Biochemist: The target is competence/damage-inducible protein A from Pseudomonadota, possibly just one domain of it, and the binder is a nanobody, numbered sequentially along its chain.

Target: MPGTRIKKEETHSMNPTAAVIIIGNEILSGRTEDTNISHIARRLSDVGIALIECRVVRDREDEIIEAVNALRTKYSYVFTTGGIGPTHDDITIPSLAKAFGVAVERNIQVESKLREHYASRTNASNLRMADFPAGASVVWHGEQFAPGCIMENVIVLAGLPRVMHIMLEAALPMLQHGQPTHTRQVDVWAYESQIAEGLETVQNQFPNLDIGSYPYKIDGRVGTALVARGTNAAEVEAAFDAISDMLANVGAEVRAA

Starting nanobody: QVQLVESGGSLVQPGGSLRLSCAASGRTDSIYAVGWFRQAPGKEREFVAAIIWSDGSTNYADSAKGRFTLSRDNTKNTVYLQMNSLKPDDTAVYYCAAMTYVGRPRREEEYDYWGQGTQVTVSS

Predicted starting complex, target first:
């Protein structure tokens, strides 16, 4: 029996799952608007990993530990953003180490790169970015700034968007991918209330898809974007055809692309 | 596809030492981690140790810490489990396994490829 995988019937919900933990007092205080969740969501959707849950926590050890331990047992992957810089309130790494019950260790190769990068500006604060939980893997991205890491199924990313994007792209190939999400969209010049009944009928015909409406206003004119999303391309196309038929029956004016 | 072959299992006296080998072949550049599991008669298979292929980072079960050491020889695509201070409770079939993606190395469900196992017996 060793070496034999039990074959699992494929379903539309077989994609790996993920959660994101945003670690940042600045988000919770309203000082900074978060853009990292949407970027991560889009990139995970592209590779067929379903983002299920997001949490925002303070830069506090007990909150980080609680969130990490709760989410890493529920989902295939957990991403953290924030708290890996050089300052005293950058506590993600030591908090993660405690969540796993391991020590924090200095990575010699990362330390060497930081000393090269900072040269005469090297100090204890910036060298702290070479510290990782024991047993974590460093995720090299080829840039001059400190890398993120992976501890079991937890992927640690920076909070600064540009750095986070680079770290994420370095980590994504190492993850198990699923079926990408397919999307079809049509925009119409109509209020949501005018198409809501028809859209609900279509959603009921395609219960495994995510069918939604998103109002917009352009130059004072009200419209609605109608979106069908799912992992089965044929079902998404069929739902889009049903939406188009519903729009024709209602007489809704389609917005020219 | 990855193939794994364990070797080195034998009979040893309590307090003795034994080195297990796991030779990987096939698409070994797709390996993320190699783990060792063991199954004693009448018990469920349990995690022993794992090593991350690229950087040699290791993870040990509590029962293995301080007694077992996991290492890799990159030139031979071989992982070694050095077992010291062996006890009768270490008697089991030891399995080598490989993960191809990031995941939880303590969870046997995350391993895609398995060897056939090698018997370790600790008795006088």
């Amino acid at each position: 029996m060793p070496g034999t995988r039990i074959k699992k019937e494929e379903t539309h919900s077989m994609n790996p799952t993920a959660a994101v933990i945003i670690i940042g007092n600045e988000i919770l205080s309203g000082r900074t608007e978060d853009t990292n969740i949407s970027h991560i969501a889009r990139r995970l959707s592209d590779v067929g990993i379903a983002l299920i849950e997001c949490r925002v926590v303070r830069d506090r050890e007990d909150e980080i530990i609680e969130a990490v331990n709760a989410l890493r047992t529920k989902y295939s992957y957990v991403f953290t953003t924030g708290g890996i810089g050089p300052t005293h309130d950058d506590i993600t790494i030591p908090s993660l180490a405690k969540a796993f019950g391991v020590a924090v260790e200095r990575n010699i190769q990362v330390e060497s790169k930081l000393r090269e990068h900072y040269a005469s500006r090297t100090n204890a604060s910036n060298l702290r970015m070479a510290d990782f939980p024991a047993g974590a893997s460093v995720v090299w991205h080829g840039e001059q700034f400190a890398p993120g890491c992976i501890m079991e199924n937890v992927i640690v990313l920076a909070g600064l968007p540009r750095v986070m994007h680079i770290m994420l792209e370095a980590a994504l190939p190492m993850l198990q991918h699923g079926q990408p999400t397919h999307t079809r969209q049509v925009d119409v010049w109509a209020y949501e209330s005018q198409i809501a009944e028809g859209l609900e009928t279509v959603q009921n015909q395609f219960p495994n898809l995510d069918i939604g409406s998103y109002p917009y206003k352009i130059d004072g004119r009200v419209g609605t974007a109608l979106v069908a999303r799912g992992t089965n391309a044929a079902e998404v196309e069929a739902a889009f055809d049903a939406i188009s038929d519903m729009l024709a029956n209602v007489g809704a004016e389609v917005r020219a692309a | 596809q990855v193939q794994l072959v364990e070797s080195g299992g034998s009979l040893v006296q309590p307090g003795g030492s034994l080195r297990l080998s796991c030779a990987a072949s096939g698409r070994t550049d797709s390996i993320y981690a190699v783990g060792w599991f063991r199954q004693a008669p009448g018990k469920e298979r349990e995690f022993v140790a794992a090593i991350i292929w690229s950087d040699g980072s290791t993870n040990y079960a509590d029962s293995a810490k301080g007694r077992f050491t996991l290492s890799r020889d990159n030139t031979k695509n071989t992982v070694y489990l050095q077992m010291n201070s062996l006890k009768p409770d270490d008697t089991a079939v030891y399995y080598c396994a490989a993960m191809t993606y990031v995941g939880r190395p303590r969870r046997e469900e995350e391993y895609d490829y398995w060897g056939q196992g090698t018997q370790v017996t600790v008795s006088s």

Where is the site?

Structural biologist: The nanobody's CDR loops meet a patch built from the target's Tyr77 and Ile150 on strands, Arg72 and Met174 in helices, and loops around Ser137, Glu152 and Leu175. The structures and binding effects here, however plausible, are computed rather than measured.

Biochemist: Binder Gly103, in CDR3, only grazes the target's Glu152 and Asn153. Does Gly103 to Ala compromise binding?

Structural biologist: Yes, severely, by prediction. The mutant has no reliable placement on the target. The loop may need glycine's backbone freedom, or lack room for even a methyl group.

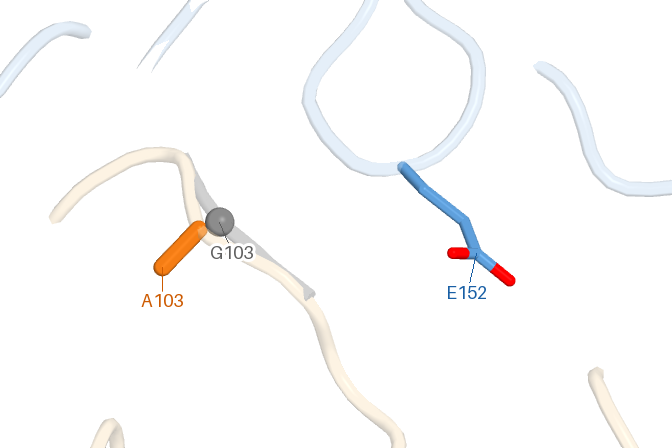
Gly103 to Ala beside target Glu152, with the old side chain gray, the new one orange and target residues blue. These views use one predicted model apiece and draw its polar contacts as dashes; the discussion ignores those that don't recur across predictions.

Biochemist: Binder Asp55, in CDR2, rests against target Ser137 and hydrogen-bonds to it. What happens to affinity with Asp55 to Thr?

Structural biologist: Predicted affinity rises, making this the best design so far. Thr55 still touches Ser137, without the hydrogen bond, and the pose shifts. Binder Arg104 gains a hydrogen bond to the target's Tyr75 backbone, while binder Tyr32 leaves target Met174 and binder Ser57 loses its bond to target Ala136. The benefit may come from that repositioning; the local contacts don't explain it.

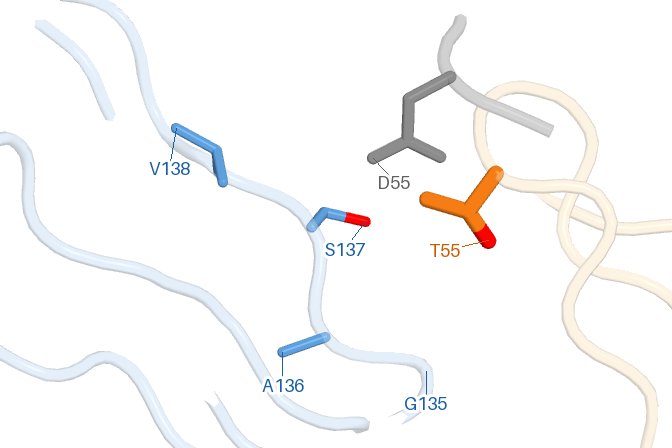
Asp55 to Thr, with target Gly135, Ala136, Ser137 and Val138.

Biochemist: On that Thr55 design, CDR3's Val102 nestles against target Ile150, Met174 and Leu175, and its backbone hydrogen-bonds to Tyr77 and Met174. How does Val102 to Pro affect recognition?

Structural biologist: Recognition suffers badly in the prediction, and no convincing complex emerges. Proline has no amide hydrogen to donate and restricts the backbone, which probably disrupts that hydrogen bonding.

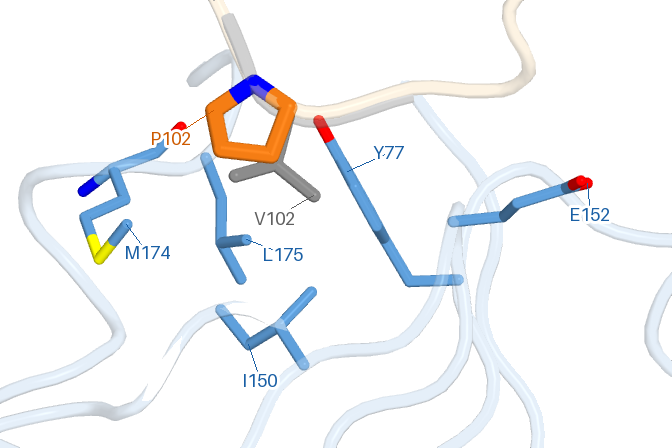
Val102 to Pro, laid onto the earlier pose, with target Tyr77, Ile150, Glu152, Met174 and Leu175.

Biochemist: Binder Tyr111, later in CDR3, just brushes target Lys7. Does binding get worse or better with Tyr111 to Asn?

Structural biologist: Worse, the prediction says. Asn111 makes no consistent target contact, and binder Pro105 loses its contact with target Glu152. The tyrosine may support the loop's shape from behind the interface.

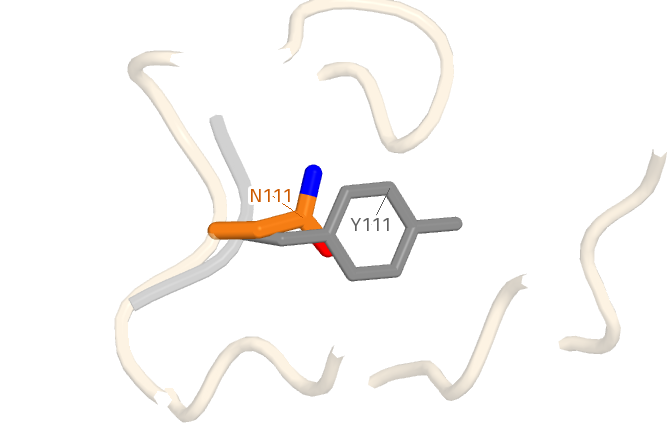
Tyr111 to Asn, with no target residue near enough to draw.

Biochemist: Binder Ser57, in CDR2, touches target Gly135, and Tyr101, in CDR3, lies against target Leu175 and Gln176. Rate Ser57 to Leu together with Tyr101 to Arg: helps, hurts or neutral?

Structural biologist: It hurts predicted binding greatly, leaving no trustworthy pose. Leucine could crowd Gly135, or arginine could be a poor substitute for the ring, but the two effects can't be separated.

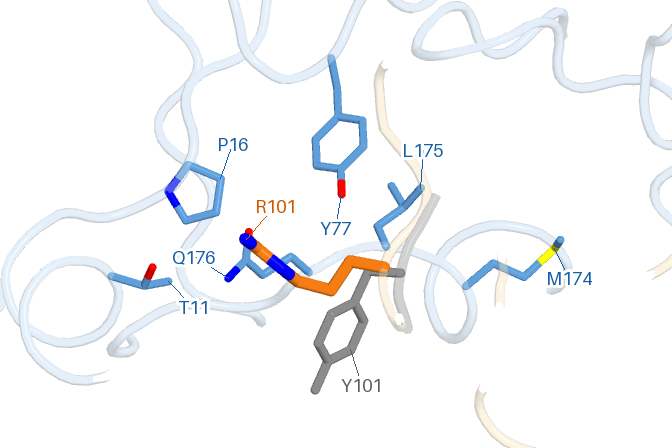
Tyr101 to Arg, laid onto the earlier pose, with target residues including Tyr77, Met174, Leu175 and Gln176.

Biochemist: What's the binding outcome of Tyr101 to Pro alone, at that same contact with Leu175 and Gln176?

Structural biologist: A large predicted reduction, with no dependable docking. Proline's small ring probably can't cover the surface that tyrosine does, and it also constrains the backbone.

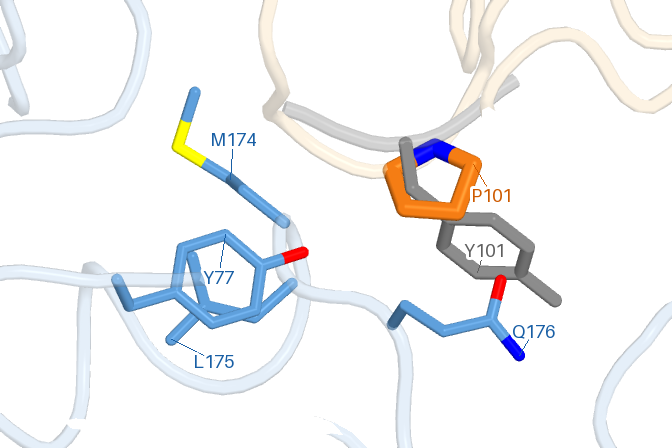
Tyr101 to Pro, with target Tyr77, Met174, Leu175 and Gln176.

Biochemist: Take Thr55 back to Asp, next to target Ser137, and add Tyr101 to Lys, next to Leu175 and Gln176. Does that compromise binding relative to the best design so far?

Structural biologist: Yes, heavily, as modelled, and the position on the target becomes uncertain. Asp55 allowed a defined pose in the starting nanobody, so I suspect the lysine, though this pair doesn't isolate it.

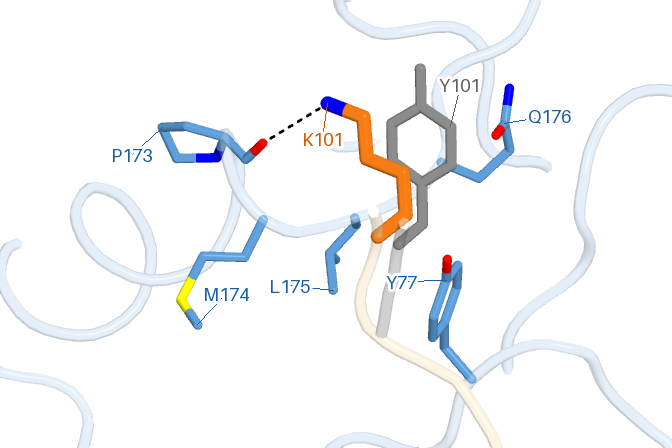
Tyr101 to Lys, with target Tyr77 and Pro173 through Gln176.

Biochemist: Glutamine is uncharged and could hydrogen-bond with target Gln176, which the tyrosine touches. What happens to affinity with Tyr101 to Gln?

Structural biologist: Computed affinity falls steeply, and the mutant finds no credible pose. A flexible polar amide is probably a poor partner for the hydrophobic Leu175.

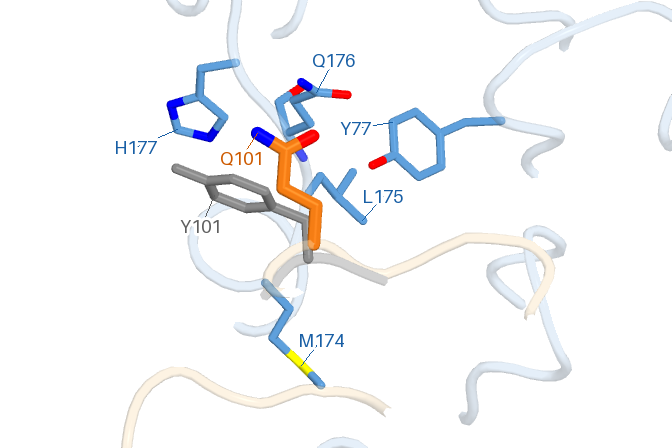
Tyr101 to Gln, laid onto the earlier pose, with target Tyr77 and Met174 through His177.

Biochemist: Serine keeps a hydroxyl at this Leu175 and Gln176 contact. How does Tyr101 to Ser affect recognition?

Structural biologist: Predicted recognition suffers greatly, again without a settled pose. A hydroxyl on so short a side chain seems unable to replace the ring's broad contact.

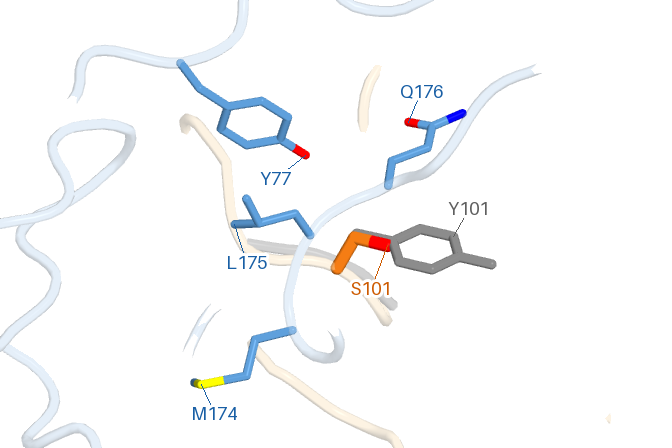
Tyr101 to Ser, with target Tyr77, Met174, Leu175 and Gln176.

Biochemist: Methionine offers hydrophobic bulk where the tyrosine meets Leu175. Is binding worse or better with Tyr101 to Met?

Structural biologist: Much worse, by prediction, and the complex is poorly defined. Hydrophobicity alone appears insufficient, which suggests that the ring's flat, rigid shape matters.

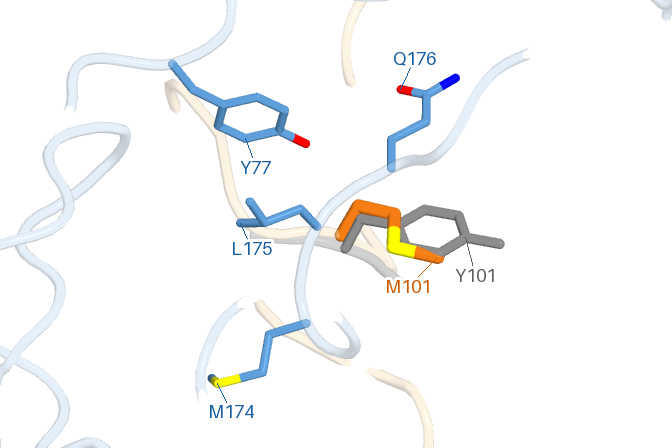
Tyr101 to Met, with target Tyr77, Met174, Leu175 and Gln176.

Biochemist: Rate Tyr101 to Lys against the same target residues, this time keeping Thr55.

Structural biologist: It hurts badly in the model, with no reliable pose. Lysine is therefore enough to account for the earlier pair's result. Like the other replacements, it lacks an aromatic ring. The Thr55 mutant remains the best design so far.

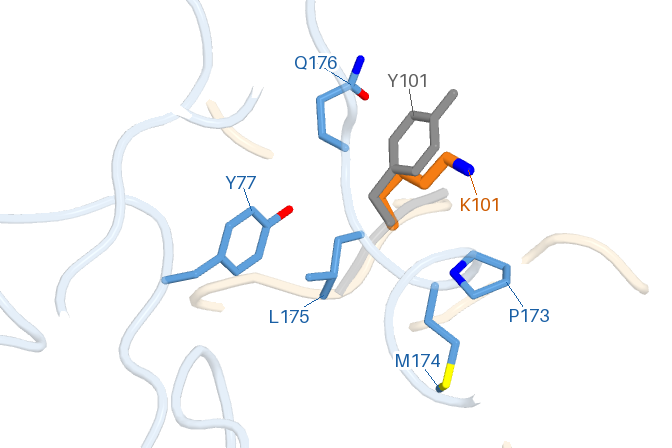
Tyr101 to Lys as a single mutation, with target Tyr77 and Pro173 through Gln176.

Biochemist: Binder Tyr32, in CDR1, now only skims target Ser137 and Glu152. Val102 still contacts Ile150, Met174 and Leu175, with backbone bonds to Tyr77 and Met174. What's the outcome of Tyr32 to Phe with Val102 to Ala?

Structural biologist: A predicted improvement, and both mutations carry forward. Phe32 settles against target Ile150, Glu152 and Met174. Ala102 keeps the Ile150 contact and the backbone bond to Met174, but gives up Leu175 and the Tyr77 bond. Binder Ser54 gains a hydrogen bond to target Ser137, and binder Gly103 gains a backbone bond to Glu152, while Ser57 leaves Gly135.

Dropping the hydroxyl may suit the ring to this hydrophobic patch, and alanine may make room while keeping the amide hydrogen that proline lacks. Neither mutation can be credited alone.

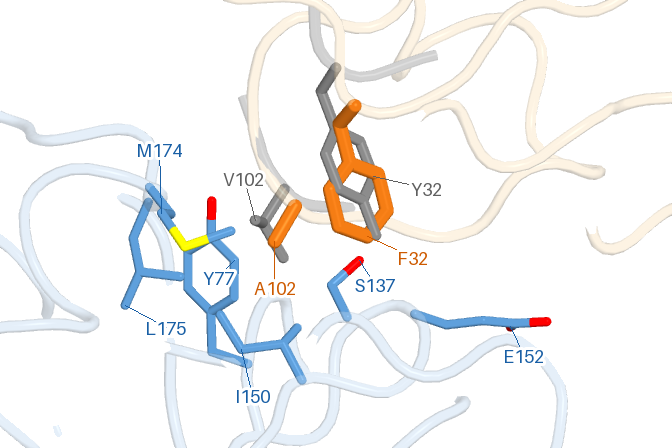
Tyr32 to Phe and Val102 to Ala, with target Tyr77, Ser137, Ile150, Glu152, Met174 and Leu175.

Biochemist: In that design, CDR2's Ile52 hardly reaches target Gly135 and Ser137. Does Ile52 to Tyr compromise binding?

Structural biologist: No, it's a predicted improvement, and becomes the best design so far. Tyr52 lies against Gly135 and Glu152 and hydrogen-bonds to Glu152, while binder Ser57 gains a bond to the Gly135 backbone. The longer side chain probably bridges a gap, with its hydroxyl well suited to an acidic neighbour.

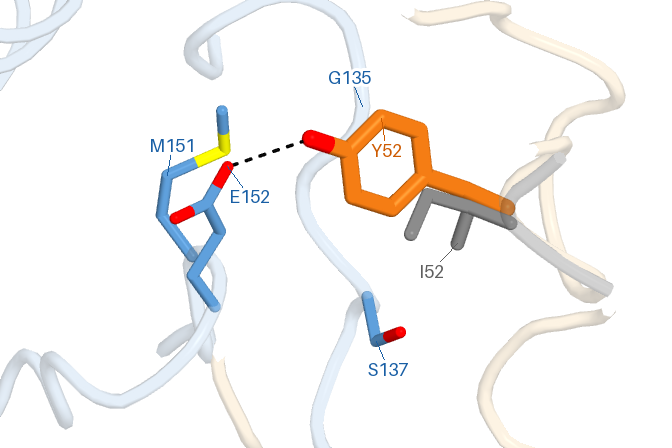
Ile52 to Tyr, with target Gly135, Ser137, Met151 and Glu152.

Biochemist: Now binder Gly103 has its backbone bond to target Glu152, and CDR3's Arg107 hydrogen-bonds to the backbone of target Thr73. What happens to affinity with Gly103 to Ser plus Arg107 to Ser?

Structural biologist: Predicted affinity falls sharply. Ser103 only grazes Glu152 and Asn153, and Ser107 has no stable target contact. Binder Ala102 regains the Tyr77 bond, but Phe32 loses Ile150 and Glu152, and Tyr52 loses its hydrogen bond to Glu152. A side chain at 103 may displace the loop, consistent with the alanine result, although the shortened residue 107 could contribute too.

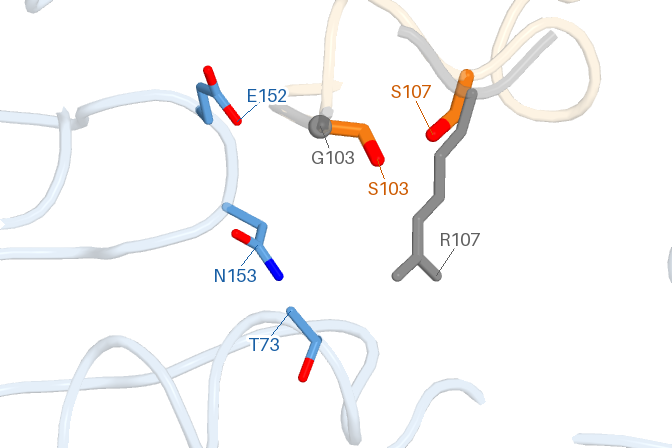
Gly103 to Ser and Arg107 to Ser, with target Thr73, Glu152 and Asn153.

Biochemist: Which design is best overall?

Structural biologist: The one combining Tyr32 to Phe, Ile52 to Tyr, Asp55 to Thr and Val102 to Ala. It is predicted to bind far better than the starting nanobody, with a confidently modelled interface.

Its sequence: QVQLVESGGSLVQPGGSLRLSCAASGRTDSIFAVGWFRQAPGKEREFVAAIYWSTGSTNYADSAKGRFTLSRDNTKNTVYLQMNSLKPDDTAVYYCAAMTYAGRPRREEEYDYWGQGTQVTVSS

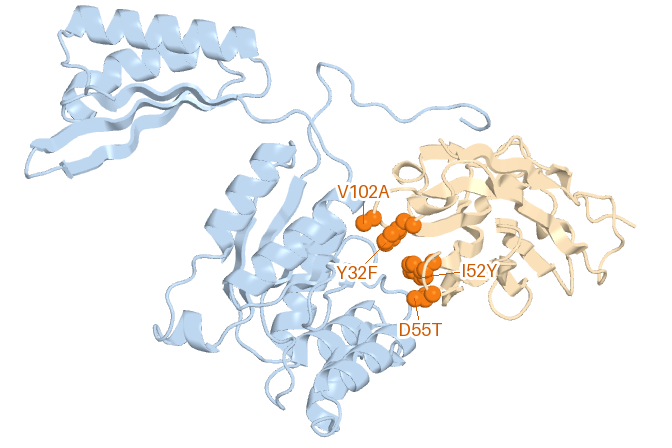
The whole final complex, with the target pale blue, the binder pale orange and side chains that differ from the start as orange spheres.

Biochemist: What does this target want from a binder?

Structural biologist: The predictions favor aromatic rings at three binder positions: Tyr101 against target Met174, Leu175 and Gln176; Phe32 against Ile150, Glu152 and Met174; and Tyr52 between Gly135 and Glu152. They also favor a CDR3 backbone that can approach closely, with a small hydrophobic residue at 102 bonding to Met174 and glycine at 103 bonding to Glu152.

Around that core, binder Arg104 and Arg107 reach the target backbone at Arg72, Tyr75 and Thr73, and Pro105 touches Glu152. In CDR2, Ser54 and Ser57 bond to target Ser137 and Gly135, and threonine is preferred to aspartate at 55. Framework Trp114 and Gly115 hold the target's Pro2 and Gly3, though neither is varied here.

The predictions argue against a nonaromatic residue at 101, proline at 102, a side chain at 103, and swapping Tyr111 for asparagine, even though that tyrosine hardly meets the target.